Mutating a nanobody against an archaeal DUF211 protein

The target is a DUF211 domain-containing protein from Archaea, and the sequence here may be just one domain of it. The site spans two helices and the loops and strands beside them. All structures and binding outcomes below come from computational prediction, with nothing measured at the bench.

Target sequence: MFIASYSKKHDVRHNVYIQRMVIDVLKPREVDIIEFSKALGSVDGINEVTTSVTEVDVKTETVKVTVKGSNIDFNIVMKVIEGYGAVIRSIDEVSVSK

Starting nanobody: QVQLAETGGGLVQPGGARTLSCAASESIDKFSFLGWYRQAPGKPRELVAEIIGDVVTRYGDSLKGRFTISRDNAANTVNLQMNNLAPEDTALYYCNAARFRGGVRQDYWGQGTQVTVSS

Computed backbone of the complex, before any changes:
């Protein structure tokens, strides 16, 4: 996979990495919150996952997903979440650092 | 209808190795979950290994390091490499593919392939 001609805008030499994200997720109710969280916790670069239920509906739960780590790749996090049939509604917090 | 076909089972000596392969009738890219499960006589089916979202692998307890799951997009297969096999690994091994649609999990299973580790 090649980085496009604008790779310098996204060049890893800038040394700024995502260390924490808070993501608002609509999760199917039948998806086990523990297994969902373990799957997220299995992502390289993630060291801690906290999943909090904020709202419950007949078919879904709204959960606040907090992931912490050293170099979090949001594209990978998104693929895991969407693989469970869940929908990312918003990214509520992002913490980056050197 | 999705069909999964396992190959690679058979008799193996203790300490031996074996690769199981699962061919799918549809592109494996269509599934969020690709995995291997096993069932020994009189025991419940248990997870051996799975790939989630094409990016994350998980293994059953104590199997990581001996067993490795992978996907081969060119062959459209999901493979399980098993090393250092012991009699306790004797089981019928099933391929699984799954996805969520409208909040409902759709699972597809193969017929299984027997792995027998002689003592």
């Amino acid at each position: 996979m090649f980085i496009a001609s604008y790779s310098k805008k996204h060049d890893v030499r800038h040394n700024v990495y995502i260390q924490r994200m808070v993501i608002d997720v609509l999760k199917p109710r039948e998806v086990d919150i523990i297994e969902f969280s373990k799957a997220l916790g299995s992502v390289d670069g993630i060291n801690e996952v906290t999943t909090s239920v904020t709202e419950v509906d007949v078919k879904t739960e709204t959960v606040k997903v907090t992931v912490k780590g050293s170099n979090i790749d949001f594209n990978i996090v998104m693929k895991v979440i969407e693989g469970y049939g869940a929908v990312i509604r918003s990214i509520d917090e992002v913490s980056v650092s050197k | 209808q999705v069909q999964l076909a396992e190959t690679g089972g058979g008799l193996v000596q203790p300490g031996g190795a074996r690769t199981l392969s699962c061919a799918a009738s549809e592109s494996i890219d269509k599934f969020s979950f690709l995995g291997w499960y096993r069932q020994a006589p009189g025991k419940p089916r248990e997870l051996v290994a799975e790939i989630i979202g094409d990016v994350v692998t998980r293994y059953g307890d104590s199997l990581k390091g001996r067993f490795t799951i992978s996907r081969d997009n060119a062959a459209n297969t999901v493979n399980l490499q098993m090393n250092n096999l012991a009699p306790e690994d004797t089981a019928l091994y099933y391929c699984n593919a799954a996805r969520f649609r409208g909040g409902v999990r759709q699972d597809y299973w193969g017929q299984g392939t027997q792995v027998t580790v002689s003592s």

Numbering is sequential along each chain, not an antibody scheme. The nanobody's CDR1 residues S32 and F33 sit against target G83, with F33 also on Y84. In CDR2, I52 meets target Y84, V55 and V56 rest on the helices, and R58 forms a salt bridge with target E35. In CDR3, F100 covers target V31, Y84 and G85. All mutations are in the nanobody, and each mutant is compared with the working design, the best so far.

The first mutant, F33I with I52H, is predicted to be strongly deleterious. Both original side chains lie against target Y84, and the mutant has no reliable bound model. Removing a ring while making its neighbor more polar may spoil the nonpolar cover over that tyrosine.

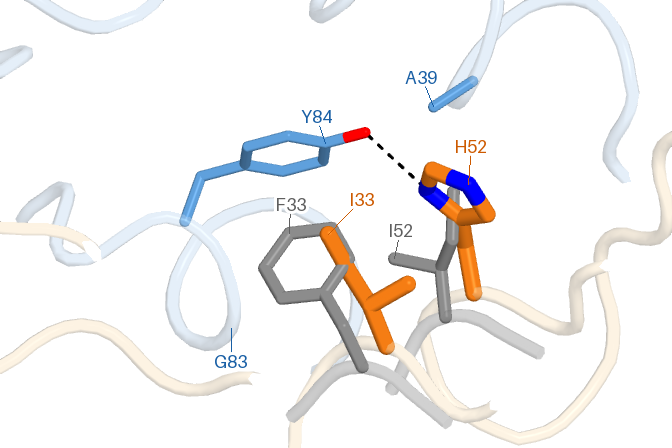
I52H and F33I near target A39, G83 and Y84, with old side chains gray, new ones orange and target residues blue. Each close-up shows one of several predicted models, with close polar atoms joined by dashes; the discussion ignores those that don't recur across predictions.

With F100M and G103I, both in CDR3, computed binding goes down. F100 loses the flat ring that lies over target V31, Y84 and G85, while a branched side chain replaces a glycine that only grazes P28 and E30. The complex is too uncertain to show which matters.

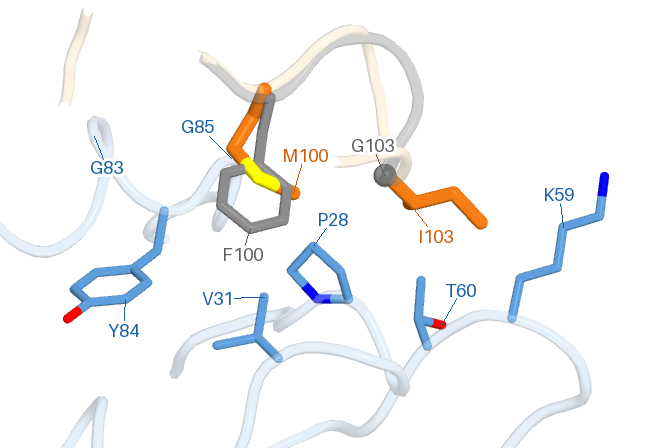
F100M and G103I near target P28, V31, Y84 and G85.

V55A plus F100E is expected to hurt badly. V55 normally leans on target I76 and K79, and alanine has less reach, while glutamate brings a charge to the largely nonpolar spot held by F100. Either could be costly, and no dependable placement emerges.

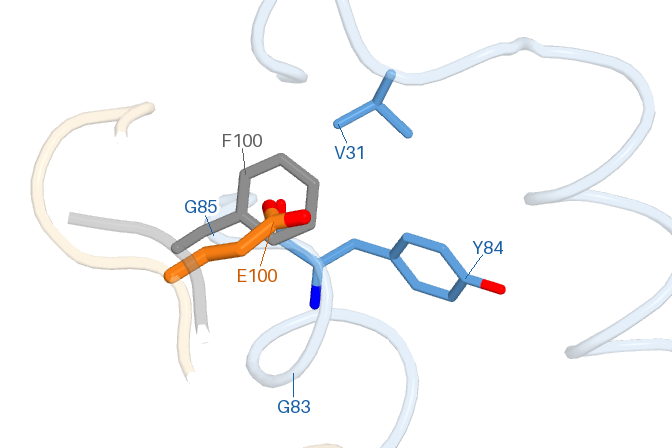
F100E near target V31, Y84 and G85.

Pairing S32T with R58N sends computed binding sharply down. S32 hydrogen bonds to the backbone of target G83, where an extra methyl might crowd it, and asparagine cannot replace the R58 salt bridge to E35. These are inferences from the starting structure, since the mutant's position is unresolved.

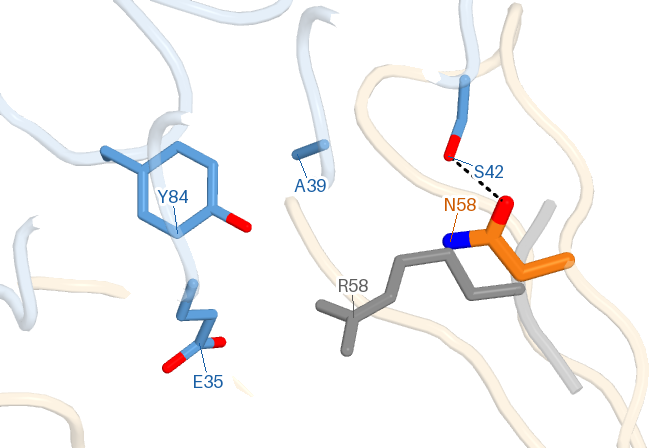
R58N near target E35, A39 and S42.

G103L with V104R is predicted to be strongly beneficial. Where glycine only brushed the target, L103 lies against P28, K59 and T60, and F100 now reaches P28 too. R104 just skims target E30, where valine had no lasting contact. Leucine's added nonpolar contact looks the likelier cause, though the two are not separated. Both mutations enter the working design.

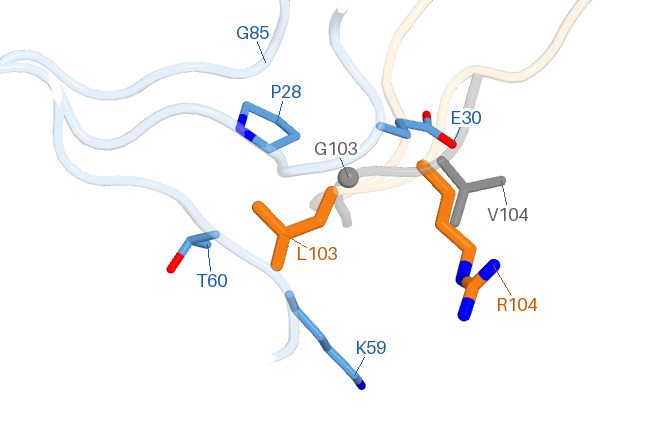
G103L and V104R near target P28, E30, K59 and T60.

Next, F100L with R104G is expected to hurt a great deal, and it yields no trustworthy complex. Leucine is hydrophobic but may not cover the stretch that F100 spans, now target P28, E30, V31, Y84 and G85. Glycine also removes a positive charge near E30 and could loosen the loop.

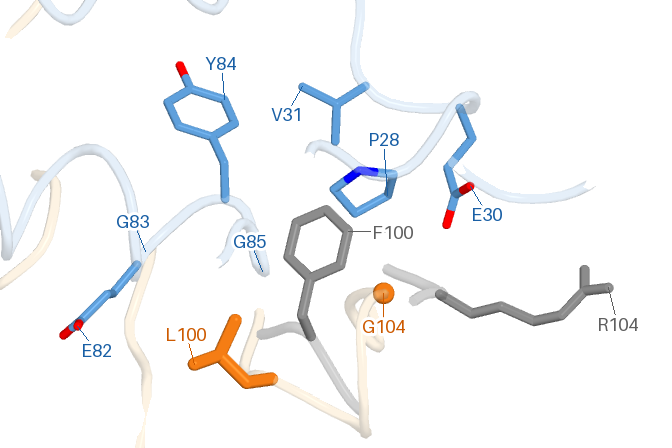
F100L and R104G near target P28, E30, V31 and Y84.

Computed binding falls steeply for S32Y with F33Y. Both CDR1 positions sit against target G83, whose lack of a side chain allows a close approach. A large ring at 32 or an added hydroxyl at 33 may not fit, but there is no firm structure to confirm it.

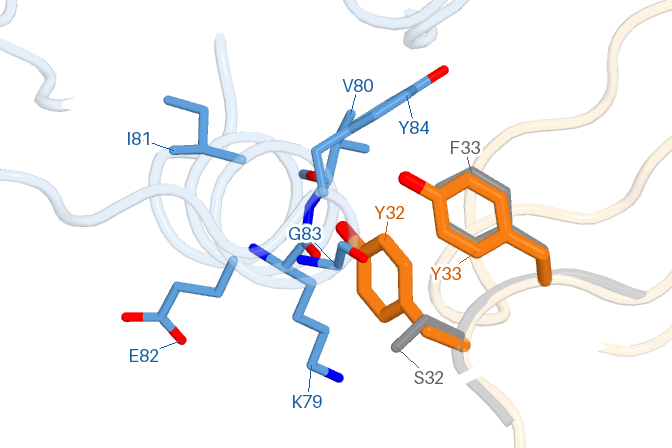
S32Y and F33Y, laid onto the earlier design's pose, near target E82, G83 and Y84.

The mutant carrying G53L and G102N is predicted to be deleterious. In CDR2, position 53 goes from grazing target K79 to pressing on K79, V80 and G83. However, V55 loses K79 and V56 loses V43 and V80, so leucine seems to displace its neighbors. Position 102 has no stable contact before or after.

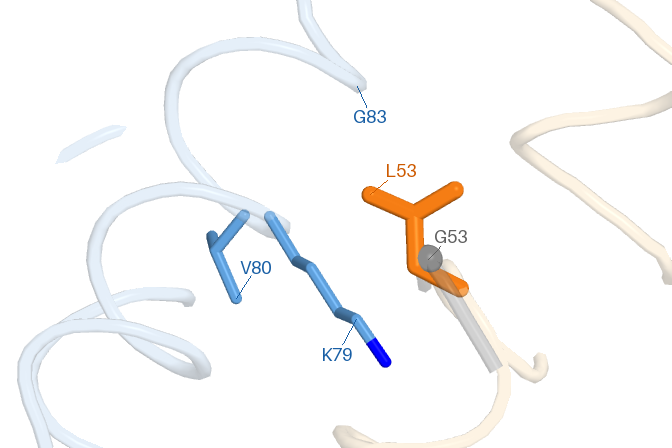
G53L near target K79, V80 and G83.

For F100Y together with L103G, computed binding goes down a long way. Tyrosine keeps the contacts with target E30, V31, Y84 and G85, missing only P28. Glycine gives up leucine's hold on P28, K59 and T60, which looks like the larger loss.

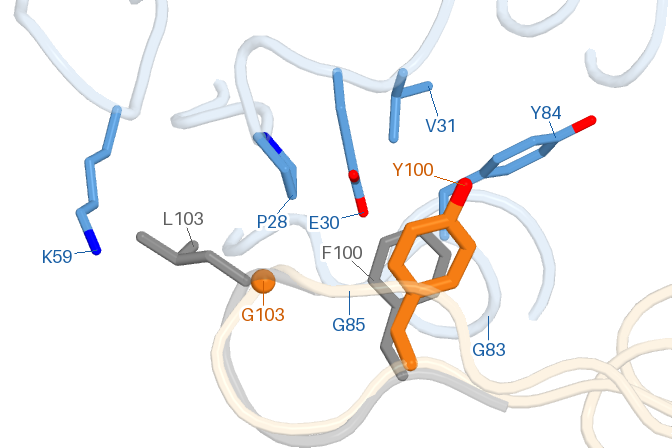
F100Y and L103G near target P28, V31, K59 and Y84.

Combining R58I with L103G is also predicted to be highly deleterious. I58 touches target A39 and S42 but cannot pair with E35, and G103 again leaves its patch mostly bare. Nanobody R105 picks up E35, while I52, V56 and F100 each lose a contact. The replacement salt bridge apparently cannot make up for all this.

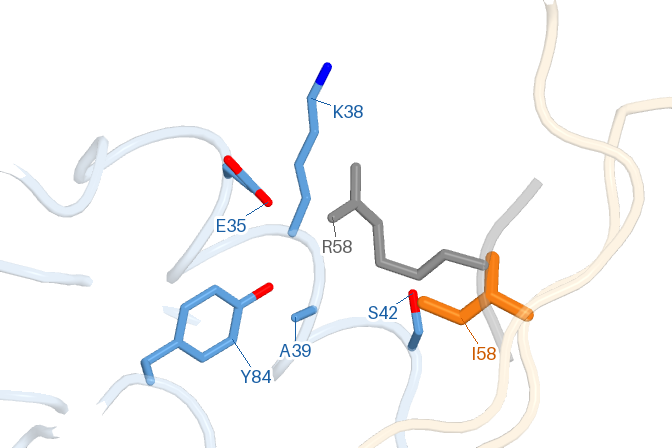
R58I near target E35, K38, A39 and S42.

G53S with F100Y is expected to help. Unlike glycine, S53 settles against target K79 and hydrogen bonds to its backbone, without the losses seen around leucine there. Y100 covers P28, V31, Y84 and G85, much as phenylalanine does. Tyrosine is thus acceptable in this setting, which suggests L103G drove the drop when those two were paired. G53S and F100Y are both kept.

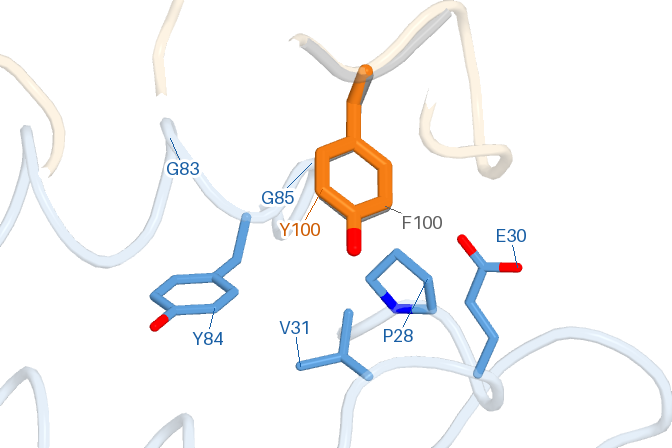
F100Y near target P28, V31, Y84 and G85.

Computed binding goes up with R99V and G102E in CDR3. Position 99 makes no sustained target contact either way, and E102 gives up glycine's faint touch on target G85. The contacts do not explain the gain, though loop shape or overall charge might. The working design takes on both.

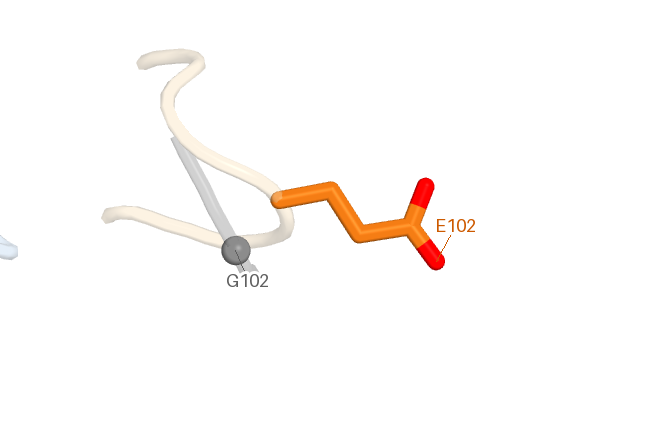
G102E, with no target residue close enough to be drawn.

Introducing two lysines, Y100K and L103K, is expected to hurt severely. K100 contacts only target G83, in place of E30, V31, Y84 and G85, and K103 merely skims the area leucine filled. Nanobody R105 also loses a backbone hydrogen bond to E30, although I52 and R58 gain contacts. Flexible, charged side chains seem poorly suited to these two patches.

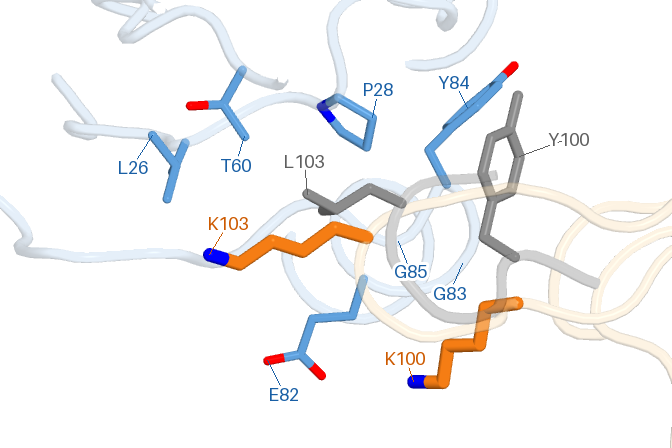
Y100K and L103K near target P28, T60, Y84 and G85.

F33W with L103Y brings a large drop in computed binding. W33 stays on target Y84 and hydrogen bonds to the G83 backbone, while Y103 retains P28 and T60 but not K59. In CDR2, V55 gains V80, but V56 leaves S42 and V43 and R58 leaves A39. The larger rings may shift the nanobody off that helix.

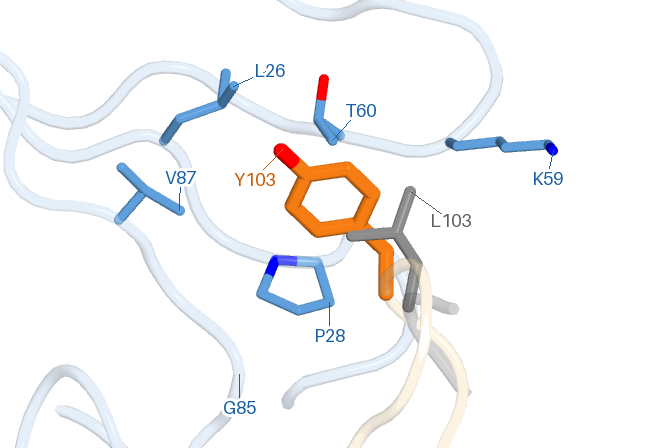
L103Y near target P28, K59 and T60.

Y100V plus R105W is predicted to be deleterious. Valine still meets target Y84 and G85 but falls short of E30 and V31. W105 keeps the backbone hydrogen bond to E30 and adds contact with Y84, while I52 gains A39 and R58 gains S42. Those additions apparently do not replace the ring at 100, though tryptophan may have its own cost.

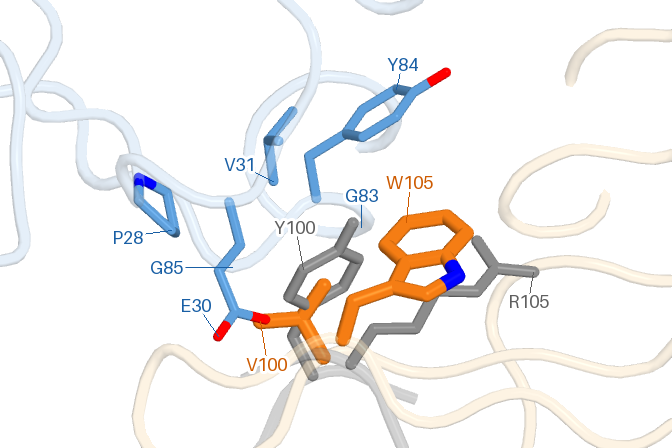
Y100V and R105W near target E30, V31, Y84 and G85.

The F33V and R58W mutant is expected to hurt substantially. V33 loses target Y84 and scarcely reaches G83. W58 lies on K38 and A39 and hydrogen bonds to Y84, but the salt bridge is gone, and nanobody E50 ends up near the like-charged target E35. V55 and V56 also lose helix contacts. Arginine may therefore both pair with E35 and offset the nearby negative charge.

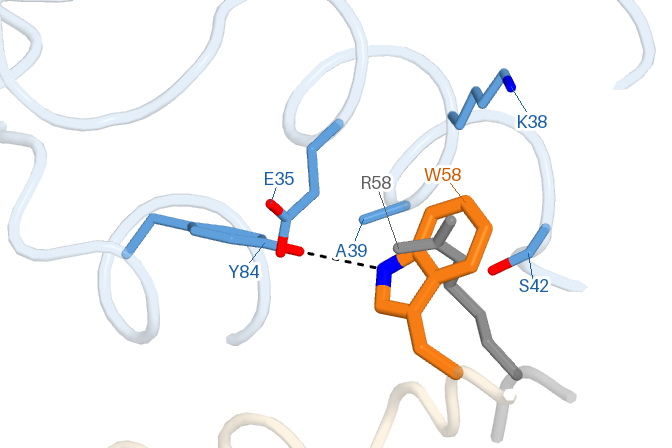
R58W near target E35, K38, A39 and Y84.

With S32Y and R104P, computed binding goes down heavily. Y32 adds target E82 to the G83 contact, and P104 sits more closely on E30 than arginine does. Yet Y100 loses E30 and G85, and L103 loses K59. Proline may distort CDR3, or the bulk at 32 may tilt the nanobody.

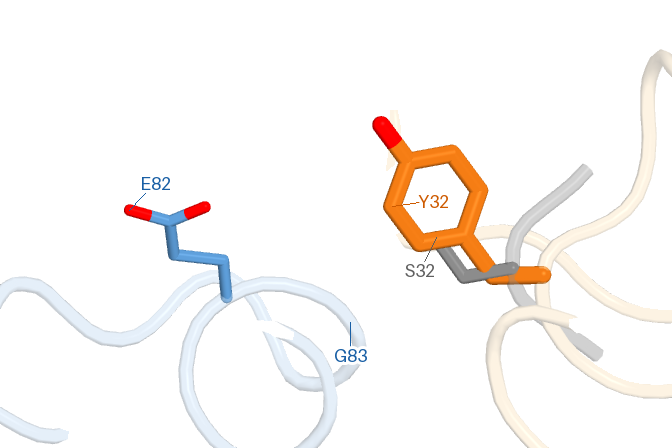
S32Y near target E82 and G83.

The best design overall carries G53S, R99V, F100Y, G102E, G103L and V104R. It is predicted to bind far better than the start, with a confidently modelled interface.

Final nanobody: QVQLAETGGGLVQPGGARTLSCAASESIDKFSFLGWYRQAPGKPRELVAEIISDVVTRYGDSLKGRFTISRDNAANTVNLQMNNLAPEDTALYYCNAAVYRELRRQDYWGQGTQVTVSS

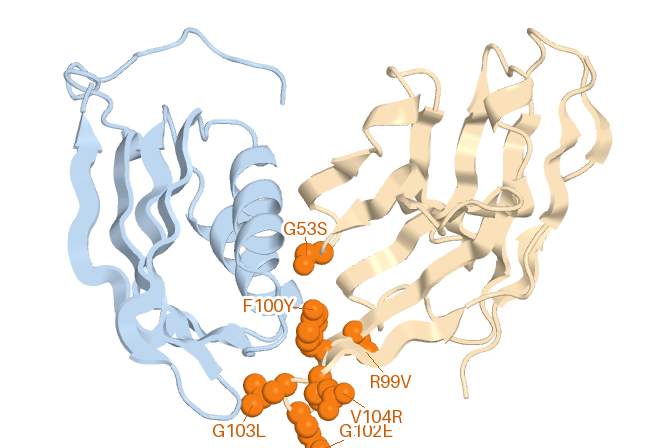
The whole final complex, with the target pale blue, the nanobody pale orange and side chains that differ from the start shown as orange spheres.

So what does this target want? Since every mutant changes two positions, the preferences for single residues are inferred. The predictions favor nonpolar cover around target G83, Y84 and G85, supplied by F33, I52 and a phenylalanine or tyrosine at 100 that also reaches V31. They favor leucine at 103, against target P28, K59 and T60. Along the helices they favor compact valines at 55 and 56, serine at 53 to bond with the target's K79 backbone, and arginine at 58 opposite E35. Position 32 appears best left as serine, and the backbone of 105 bonds to target E30. V99, E102 and R104 belong to the favored design but have little or no direct contact.

The predictions argue against losing the ring at 100, replacing F33 or R58, putting bulk at 32 or 53, and swapping L103 for glycine, lysine or tyrosine. They also warn against judging a mutation by its own new contacts, because several larger side chains touch more of the target while other parts of the nanobody lose their hold.